A nanobody against a DUF2624 domain-containing protein from Bacillaceae

The nanobody covered a mostly helical surface of this DUF2624 domain-containing protein, where tyrosines, leucines and a phenylalanine lay alongside lysines and an aspartate. All structures and binding outcomes described here came from computation, and none was measured.

Target sequence: MNLYQQLVKQKLKTITPEELVAYSQDYGLPITVSQAKKILHLARTNDINVFDPQERKKWVRELAKITSPEIAKKANELFLKFVQKK

Starting nanobody: EVQLVESGGGLVQPGGSLRLSCAASGFILIFYSMSWVRQAPGKGLEWIGRILVLGETNYNPSLESLVTISRDNSKNTLYLQMNSLRAEDTATYYCARIAPGAGRQPGLGGMDVWGQGTTVTVSS

Predicted starting complex, target first:
Amino acid sequence: MNLYQQLVKQKLKTITPEELVAYSQDYGLPITVSQAKKILHLARTNDINVFDPQERKKWVRELAKITSPEIAKKANELFLKFVQKK
Amino acid sequence: EVQLVESGGGLVQPGGSLRLSCAASGFILIFYSMSWVRQAPGKGLEWIGRILVLGETNYNPSLESLVTISRDNSKNTLYLQMNSLRAEDTATYYCARIAPGAGRQPGLGGMDVWGQGTTVTVSS
Repeated sequence: MNLYQQLVKQKLKTITPEELVAYSQDYGLPITVSQAKKILHLARTNDINVFDPQERKKWVRELAKITSPEIAKKANELFLKFVQKK
Repeated sequence: EVQLVESGGGLVQPGGSLRLSCAASGFILIFYSMSWVRQAPGKGLEWIGRILVLGETNYNPSLESLVTISRDNSKNTLYLQMNSLRAEDTATYYCARIAPGAGRQPGLGGMDVWGQGTTVTVSS
């Protein structure tokens, strides 16, 4: 697990729903605070490794249930760009 | 405590190049959009450019060919590379952190933490 993965996992533990909404606005992903709360609850209670491609597919499906297929697809694309940028 | 400390300023000849550094402490730089701004003696603030969380850069069109913003996340440090420097580039250069949600605001918008600046003098 590289430095970026460690930093992302640490941030996931501390990010607030309001911060998640703020980041999503910067990237055109309109989510509500209620949706952000559900997303963070799911991520924190299910030891899912989003850096594993198979586990990420499960995460994207759950994200689509909370938000929409369109938002989940775009979020997955943005996540892959973030990982590639290092 | 959240801090930004610029360094790398000094005297440089016209046509020269210089790389400024901005060391961040008290926060993890990769989770924030960051900006560079300068102020020439007796002038107002001039926005240079920004780098967004995912690495996209946006520059002041008048400076775009002369500057490059980058970062080294392992050192928690932001950089401003300047080339083909001219006397008019003499200024105090500041880095600034951009608040979450403000990364797409134009120009000087959204900056919540500023450094103290580093002075660049372009002279023969």

At the start, CDR1 lay against target Tyr4, Leu7, Lys11 and Tyr23, CDR2 against Tyr27, Leu78 and Phe82, and CDR3 against Tyr23 and Asp26. Each design was made from the best design so far, and only edits that improved the prediction were carried forward.

The first design, F31S, replaced a CDR1 phenylalanine that rested on target Leu7 and Lys11 and hydrogen-bonded through its backbone to Tyr23. Its predicted binding trailed that of the starting nanobody. No reliable pose emerged, probably because serine was too small and polar to replace the ring.

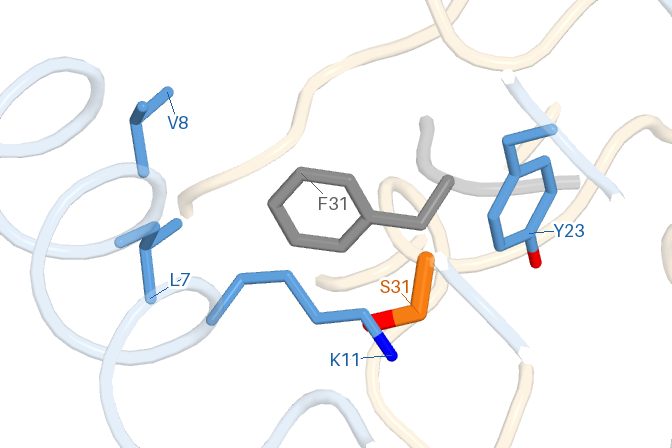
F31S beside target Leu7, Val8, Lys11 and Tyr23, with the old side chain in gray, the new one in orange and target residues in blue. Each close-up shows one of several predicted models, with close polar atoms joined by dashes; the text goes by what most predictions agree on, which may be fewer bonds.

A102N changed a CDR3 alanine that only grazed target Asp26. Modelled binding remained comparable. Asn102 hydrogen-bonded to Asp26, but through its backbone, so the larger side chain seemed to add little.

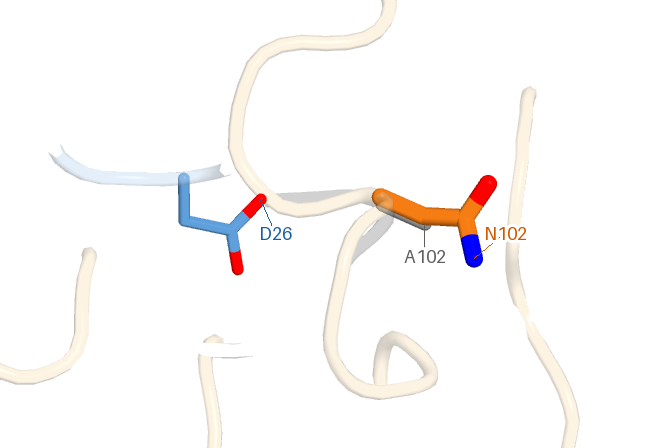
A102N beside target Asp26.

P100D put aspartate in place of a CDR3 proline that lay against target Tyr23. The edit was predicted to lower affinity, and the nanobody could not be placed with confidence. A carboxylate probably suited the aromatic surface poorly and may have been repelled by nearby target Glu19.

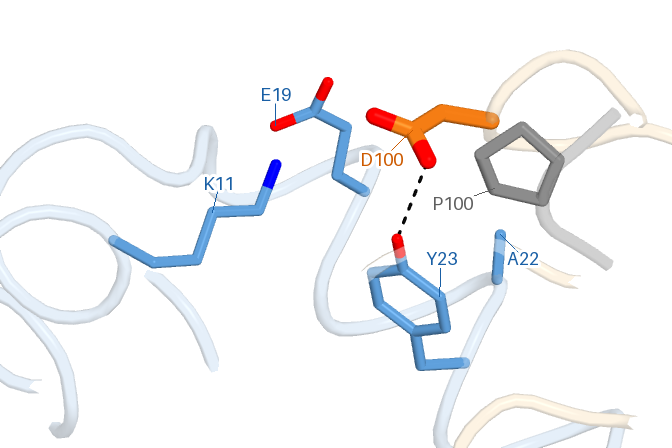
P100D with target Lys11, Glu19, Ala22 and Tyr23.

F31I exchanged the CDR1 ring on target Leu7 and Lys11 for a branched aliphatic group. Computed binding was weaker than that of the starting nanobody, with no dependable pose. Hydrophobicity alone was apparently insufficient here, which suggested that the reach or flat shape of phenylalanine mattered.

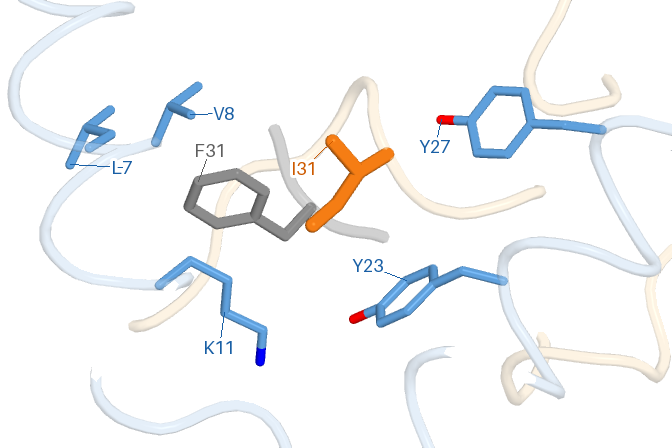
F31I with target Leu7, Val8, Lys11, Tyr23 and Tyr27.

F31Q/L54A/G101F altered all three loops. Besides Phe31, it replaced binder Leu54, which touched target Tyr27, Leu78 and Phe82, and binder Gly101, whose backbone bonded to target Asp26. The prediction favored the starting nanobody by a wide margin and gave no trustworthy pose. Lost nonpolar packing and crowding in CDR3 were both plausible, but this design could not separate them.

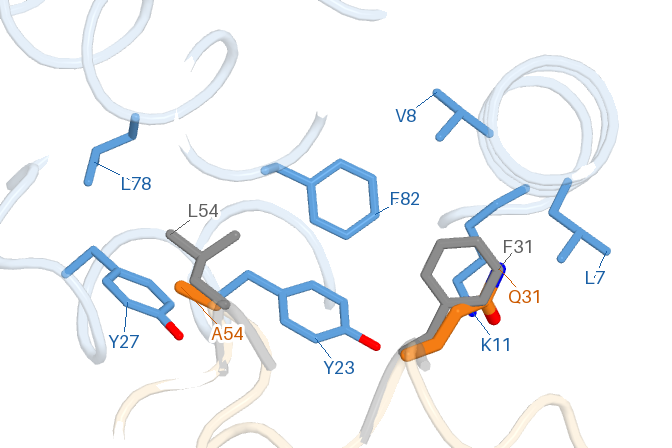
F31Q and L54A laid onto the earlier design's pose, near target Leu7, Lys11, Tyr27, Leu78 and Phe82.

G101F was then made alone, at the glycine that bonded to target Asp26. Its predicted binding fell short of the starting nanobody's, though less severely than with the triple edit. The pose was again uncertain. The loop may have needed glycine's flexibility or small size to approach the helix.

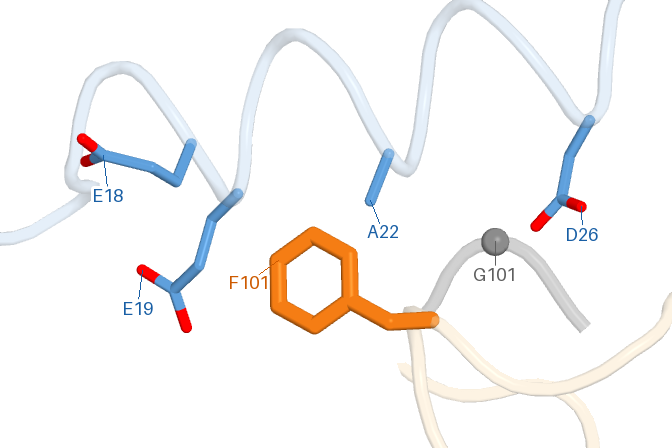
G101F laid onto the earlier design's pose, with target Glu18, Glu19, Ala22 and Asp26.

G103A added a methyl group to another CDR3 glycine whose backbone bonded to target Asp26. Modelled binding improved, and the edit was kept. Ala103 retained the hydrogen bond and also pressed against Asp26. The added contact, perhaps with some stiffening of the loop, was the likely benefit.

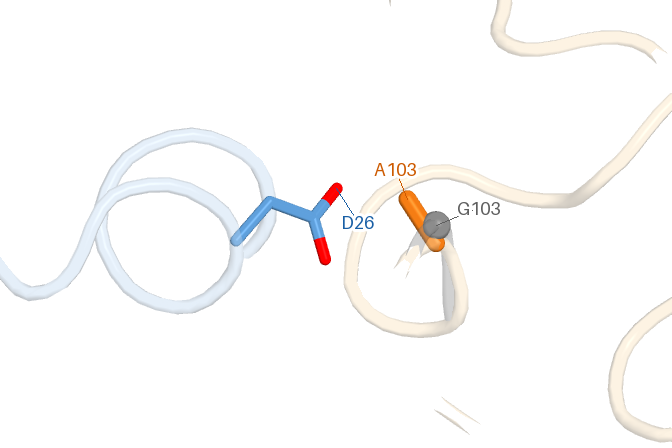
G103A beside target Asp26.

I30V shortened a CDR1 isoleucine that now touched target Tyr4 and Leu7. The edit was predicted to preserve affinity and was not adopted. Val30 met target Phe82 instead, while binder Leu54 gained contact with target Lys81, so one set of contacts may have compensated for another.

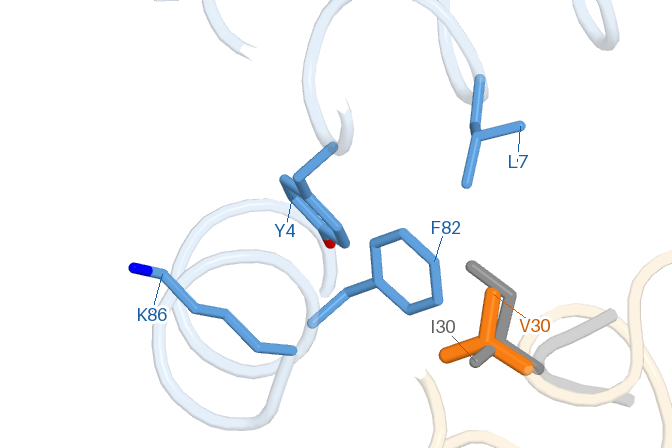
I30V with target Tyr4, Leu7, Phe82 and Lys86.

L54H replaced the CDR2 leucine that sat among target Tyr27, Leu78 and Phe82, with backbone hydrogen bonds to Tyr27 and Lys85. Computed binding was weaker than that of the best design so far. His54 kept only the interactions with Tyr27. Its flat, polar ring probably fitted poorly against Leu78 and Phe82.

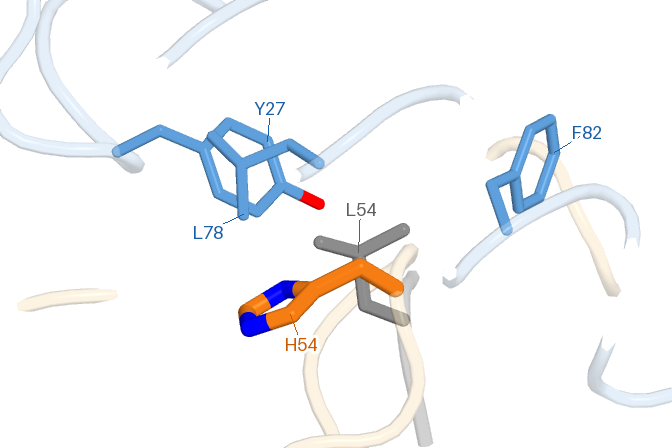
L54H with target Tyr27, Leu78 and Phe82.

I28Y placed an aromatic ring at a CDR1 position that touched target Leu7. The predicted advantage went to the variant, which became the best design so far. Tyr28 still lay on Leu7, and the backbone of binder Val53 gained a hydrogen bond to target Lys85. The ring may have covered the leucine better or subtly shifted how the nanobody sat.

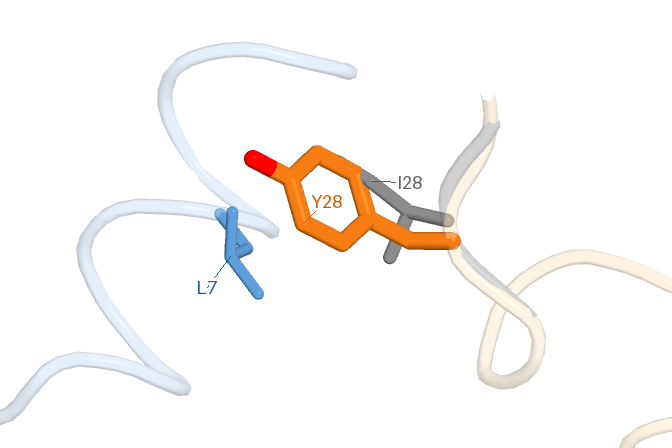
I28Y beside target Leu7.

G101L replaced the CDR3 glycine whose backbone now bonded both to target Asp26 and to the backbone of Ala22. Predicted binding lagged far behind that of the best design so far. Leu101 lost both bonds and lay against target Glu18 and Glu19. CDR2 made new contacts around target Tyr23, Asp26 and Tyr27, while binder Phe31 and Val53 left target Phe82 and the bond from Val53 to target Lys85 disappeared. A bulky side chain here seemed to displace the whole interface.

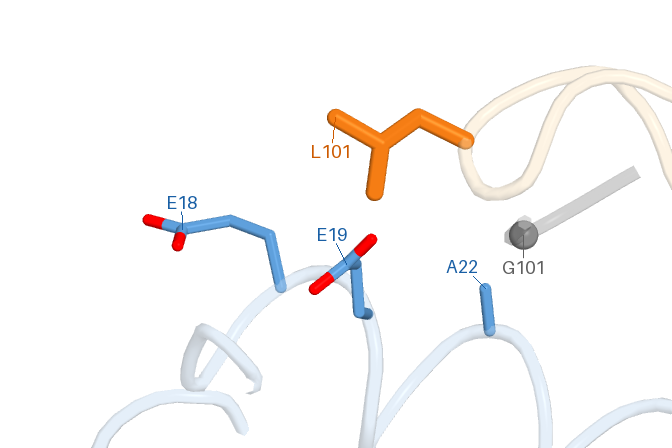
G101L with target Glu18, Glu19 and Ala22, the old binder laid onto the new pose.

I30Q introduced an amide where isoleucine touched target Tyr4 and Leu7 and made a backbone hydrogen bond to Lys85. Modelled binding deteriorated sharply. Gln30 still reached Tyr4 and Leu7 but lost the bond. That change hardly explained so large a drop, and burying a polar group on a nonpolar patch may have added to the cost.

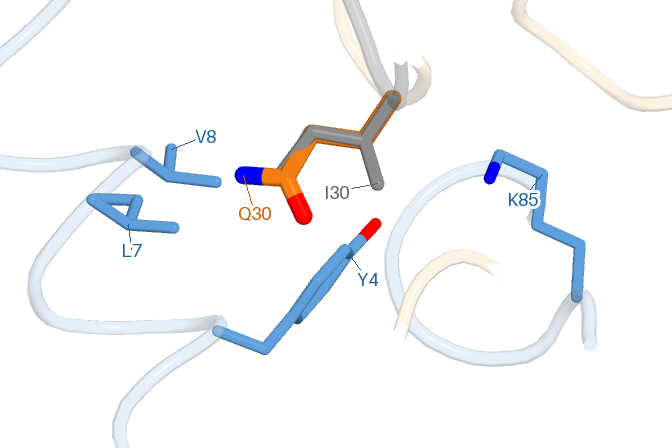
I30Q with target Tyr4, Leu7, Val8 and Lys85.

I30M/V53I/A103L changed the same isoleucine, along with binder Val53, which touched target Phe82 and bonded to Lys85, and binder Ala103, which lay on target Asp26. The combination was predicted to enhance affinity, and all three edits were carried forward. Met30 spanned target Tyr4, Leu7 and Phe82, Ile53 reached target Tyr23 as well as Phe82, and Leu103 kept the interactions with Asp26. Positions 30 and 53 no longer bonded to Lys85, and binder Leu54 stopped packing against target Tyr27. Broader nonpolar coverage probably outweighed these losses, though no single edit could be credited.

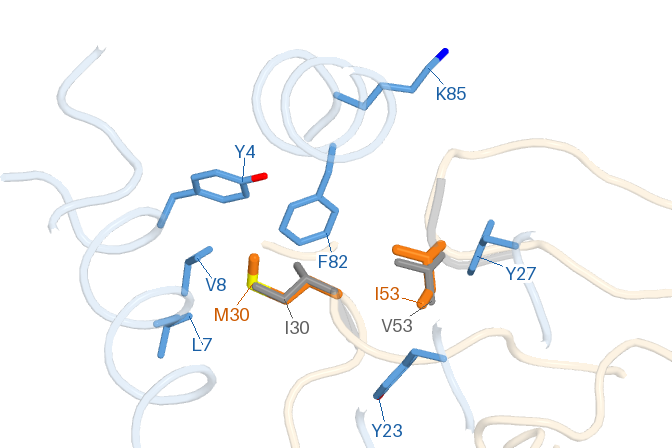
I30M and V53I with target Tyr4, Leu7, Tyr23, Tyr27, Phe82 and Lys85.

E56D shortened a CDR2 glutamate that had no lasting contact with the target. Computed binding was on par with that of the best design so far. Asp56 also stayed clear of the target, as might be expected of a conservative change outside the interface.

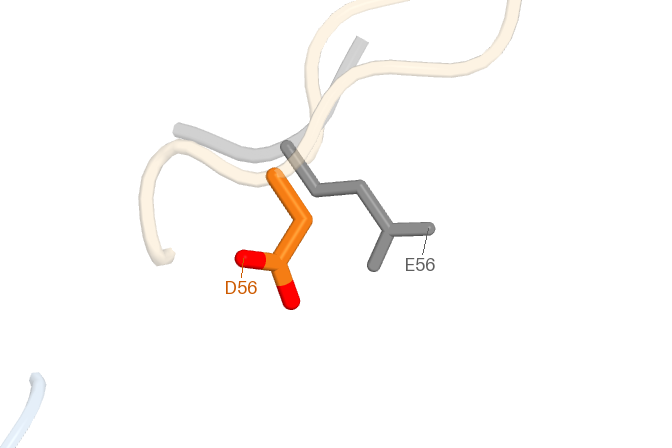
E56D, with no target residue near enough to be drawn.

P100L replaced the CDR3 proline on target Tyr23 with leucine. The predicted comparison was a tie, so proline stayed. Leu100 touched target Glu19 as well as Tyr23, but binder Gly101 lost its backbone bond to target Ala22. The gain and the loss may have cancelled.

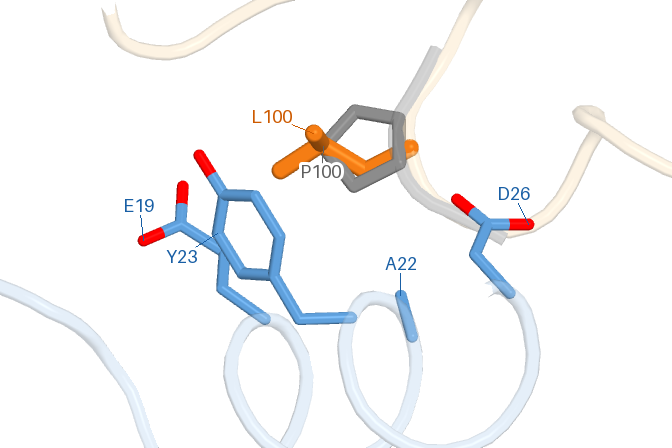
P100L with target Glu19, Ala22, Tyr23 and Asp26.

L52D put a charge at a CDR2 position where leucine had made no consistent target contact. Its predicted binding surpassed that of the best design so far, and the edit was kept. Asp52 touched and hydrogen-bonded to target Tyr27, and binder Ile53, Leu54 and Leu103 closed around the same ring. The carboxylate probably accepted a bond from the tyrosine hydroxyl and helped gather both loops around it.

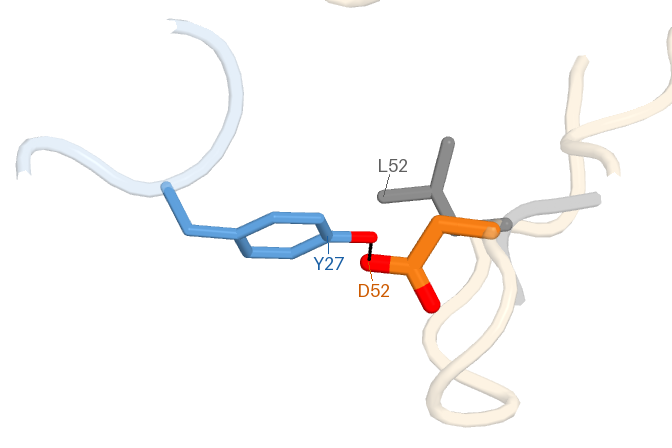
L52D beside target Tyr27.

L54T put a smaller, more polar residue in place of the leucine now lying against target Tyr27, Lys81 and Phe82. Modelled binding remained comparable, and leucine was retained. Thr54 touched only Lys81. Target Tyr27 lost its hydrogen bond to binder Asp52 but gained bonds to binder Ser33 and the Ile53 backbone, which may have offset the reduced packing.

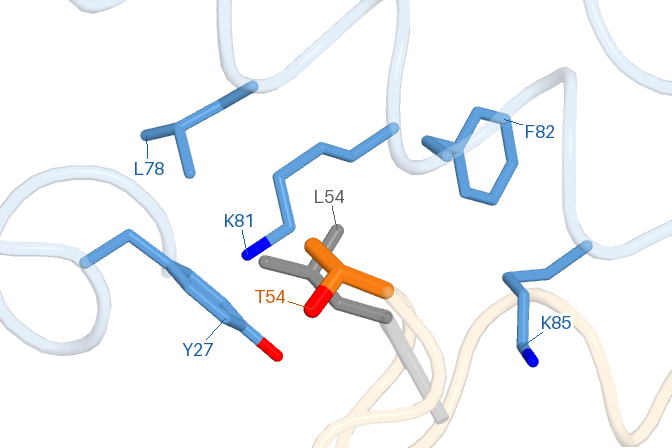
L54T with target Tyr27, Leu78, Lys81, Phe82 and Lys85.

F31D/L54Q/R104K made one edit in each loop. Binder Phe31 by then contacted target Leu7, Val8, Lys11 and Phe82, binder Leu54 lay on target Tyr27, Lys81 and Phe82, and binder Arg104 bonded to the backbone of target Asp26. The combination was predicted to lower affinity greatly. Asp31 formed a salt bridge with Lys11 and kept the backbone bond to target Tyr23, but lost the other packing. Gln54 traded its packing for hydrogen bonds to target Leu78 and Lys85, Lys104 scarcely reached Asp26, and binder Asp52 lost its bond to Tyr27. The new polar contacts apparently could not repay these losses, although each edit's share was unknown.

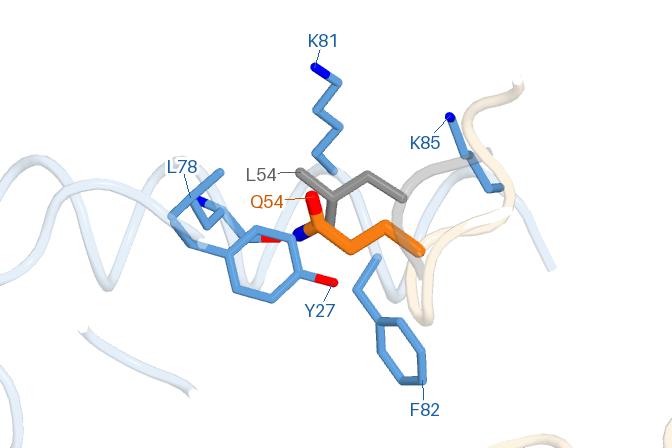
L54Q with target Tyr27, Leu78, Lys81, Phe82 and Lys85.

P100L was tried again, now with binder Asp52 present and the proline still on target Tyr23. Neither the variant nor the best design so far had a predicted advantage. Leu100 again added contact with target Glu19, while target Tyr27 exchanged its bond to Asp52 for bonds to binder Ser33 and the Ile53 backbone. The position seemed to accept either nonpolar residue, and proline stayed.

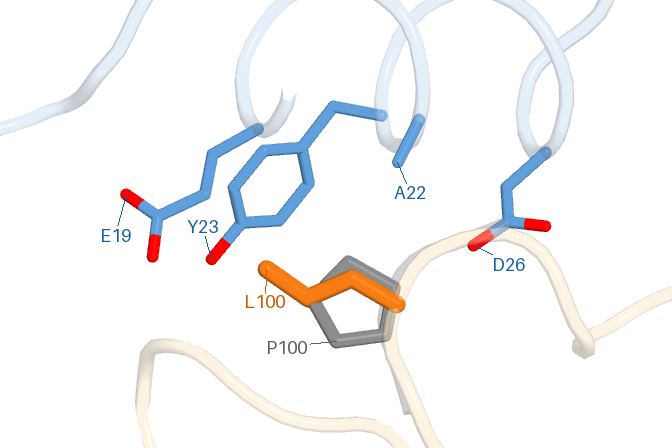
P100L in the Asp52 background, with target Glu19, Ala22, Tyr23 and Asp26.

The best design overall carried I28Y/I30M/L52D/V53I/G103L. It was predicted to bind far better than the starting nanobody, and its interface was modelled with confidence.

Final nanobody: EVQLVESGGGLVQPGGSLRLSCAASGFYLMFYSMSWVRQAPGKGLEWIGRIDILGETNYNPSLESLVTISRDNSKNTLYLQMNSLRAEDTATYYCARIAPGALRQPGLGGMDVWGQGTTVTVSS

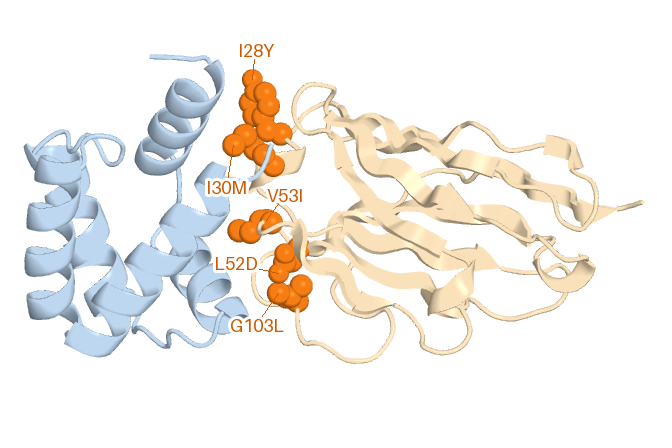
The whole final complex, with the target in pale blue, the binder in pale orange and side chains that differ from the start as orange spheres.

Overall, the predictions favored a binder whose CDR1 covered target Tyr4, Leu7, Val8 and Phe82 with large, mostly nonpolar side chains: tyrosine at 28, methionine or another hydrophobic residue at 30, and phenylalanine at 31. In CDR2 they favored aspartate at 52 as a hydrogen-bond partner for target Tyr27, with isoleucine at 53 and leucine at 54 lying against target Tyr27 and Phe82. Threonine was tolerated at 54. The support for Met30, Ile53 and Leu103 came only from their joint introduction.

In CDR3, the favored arrangement had proline or leucine at 100 over target Tyr23, glycine at 101, and alanine or leucine at 103. Backbone hydrogen bonds from binder positions 101 to 103 held target Asp26, and binder Arg104 reached that residue's backbone. The predictions argued against removing the ring at binder position 31, and against glutamine at 30, histidine at 54, aspartate at 100 or a bulky residue at 101.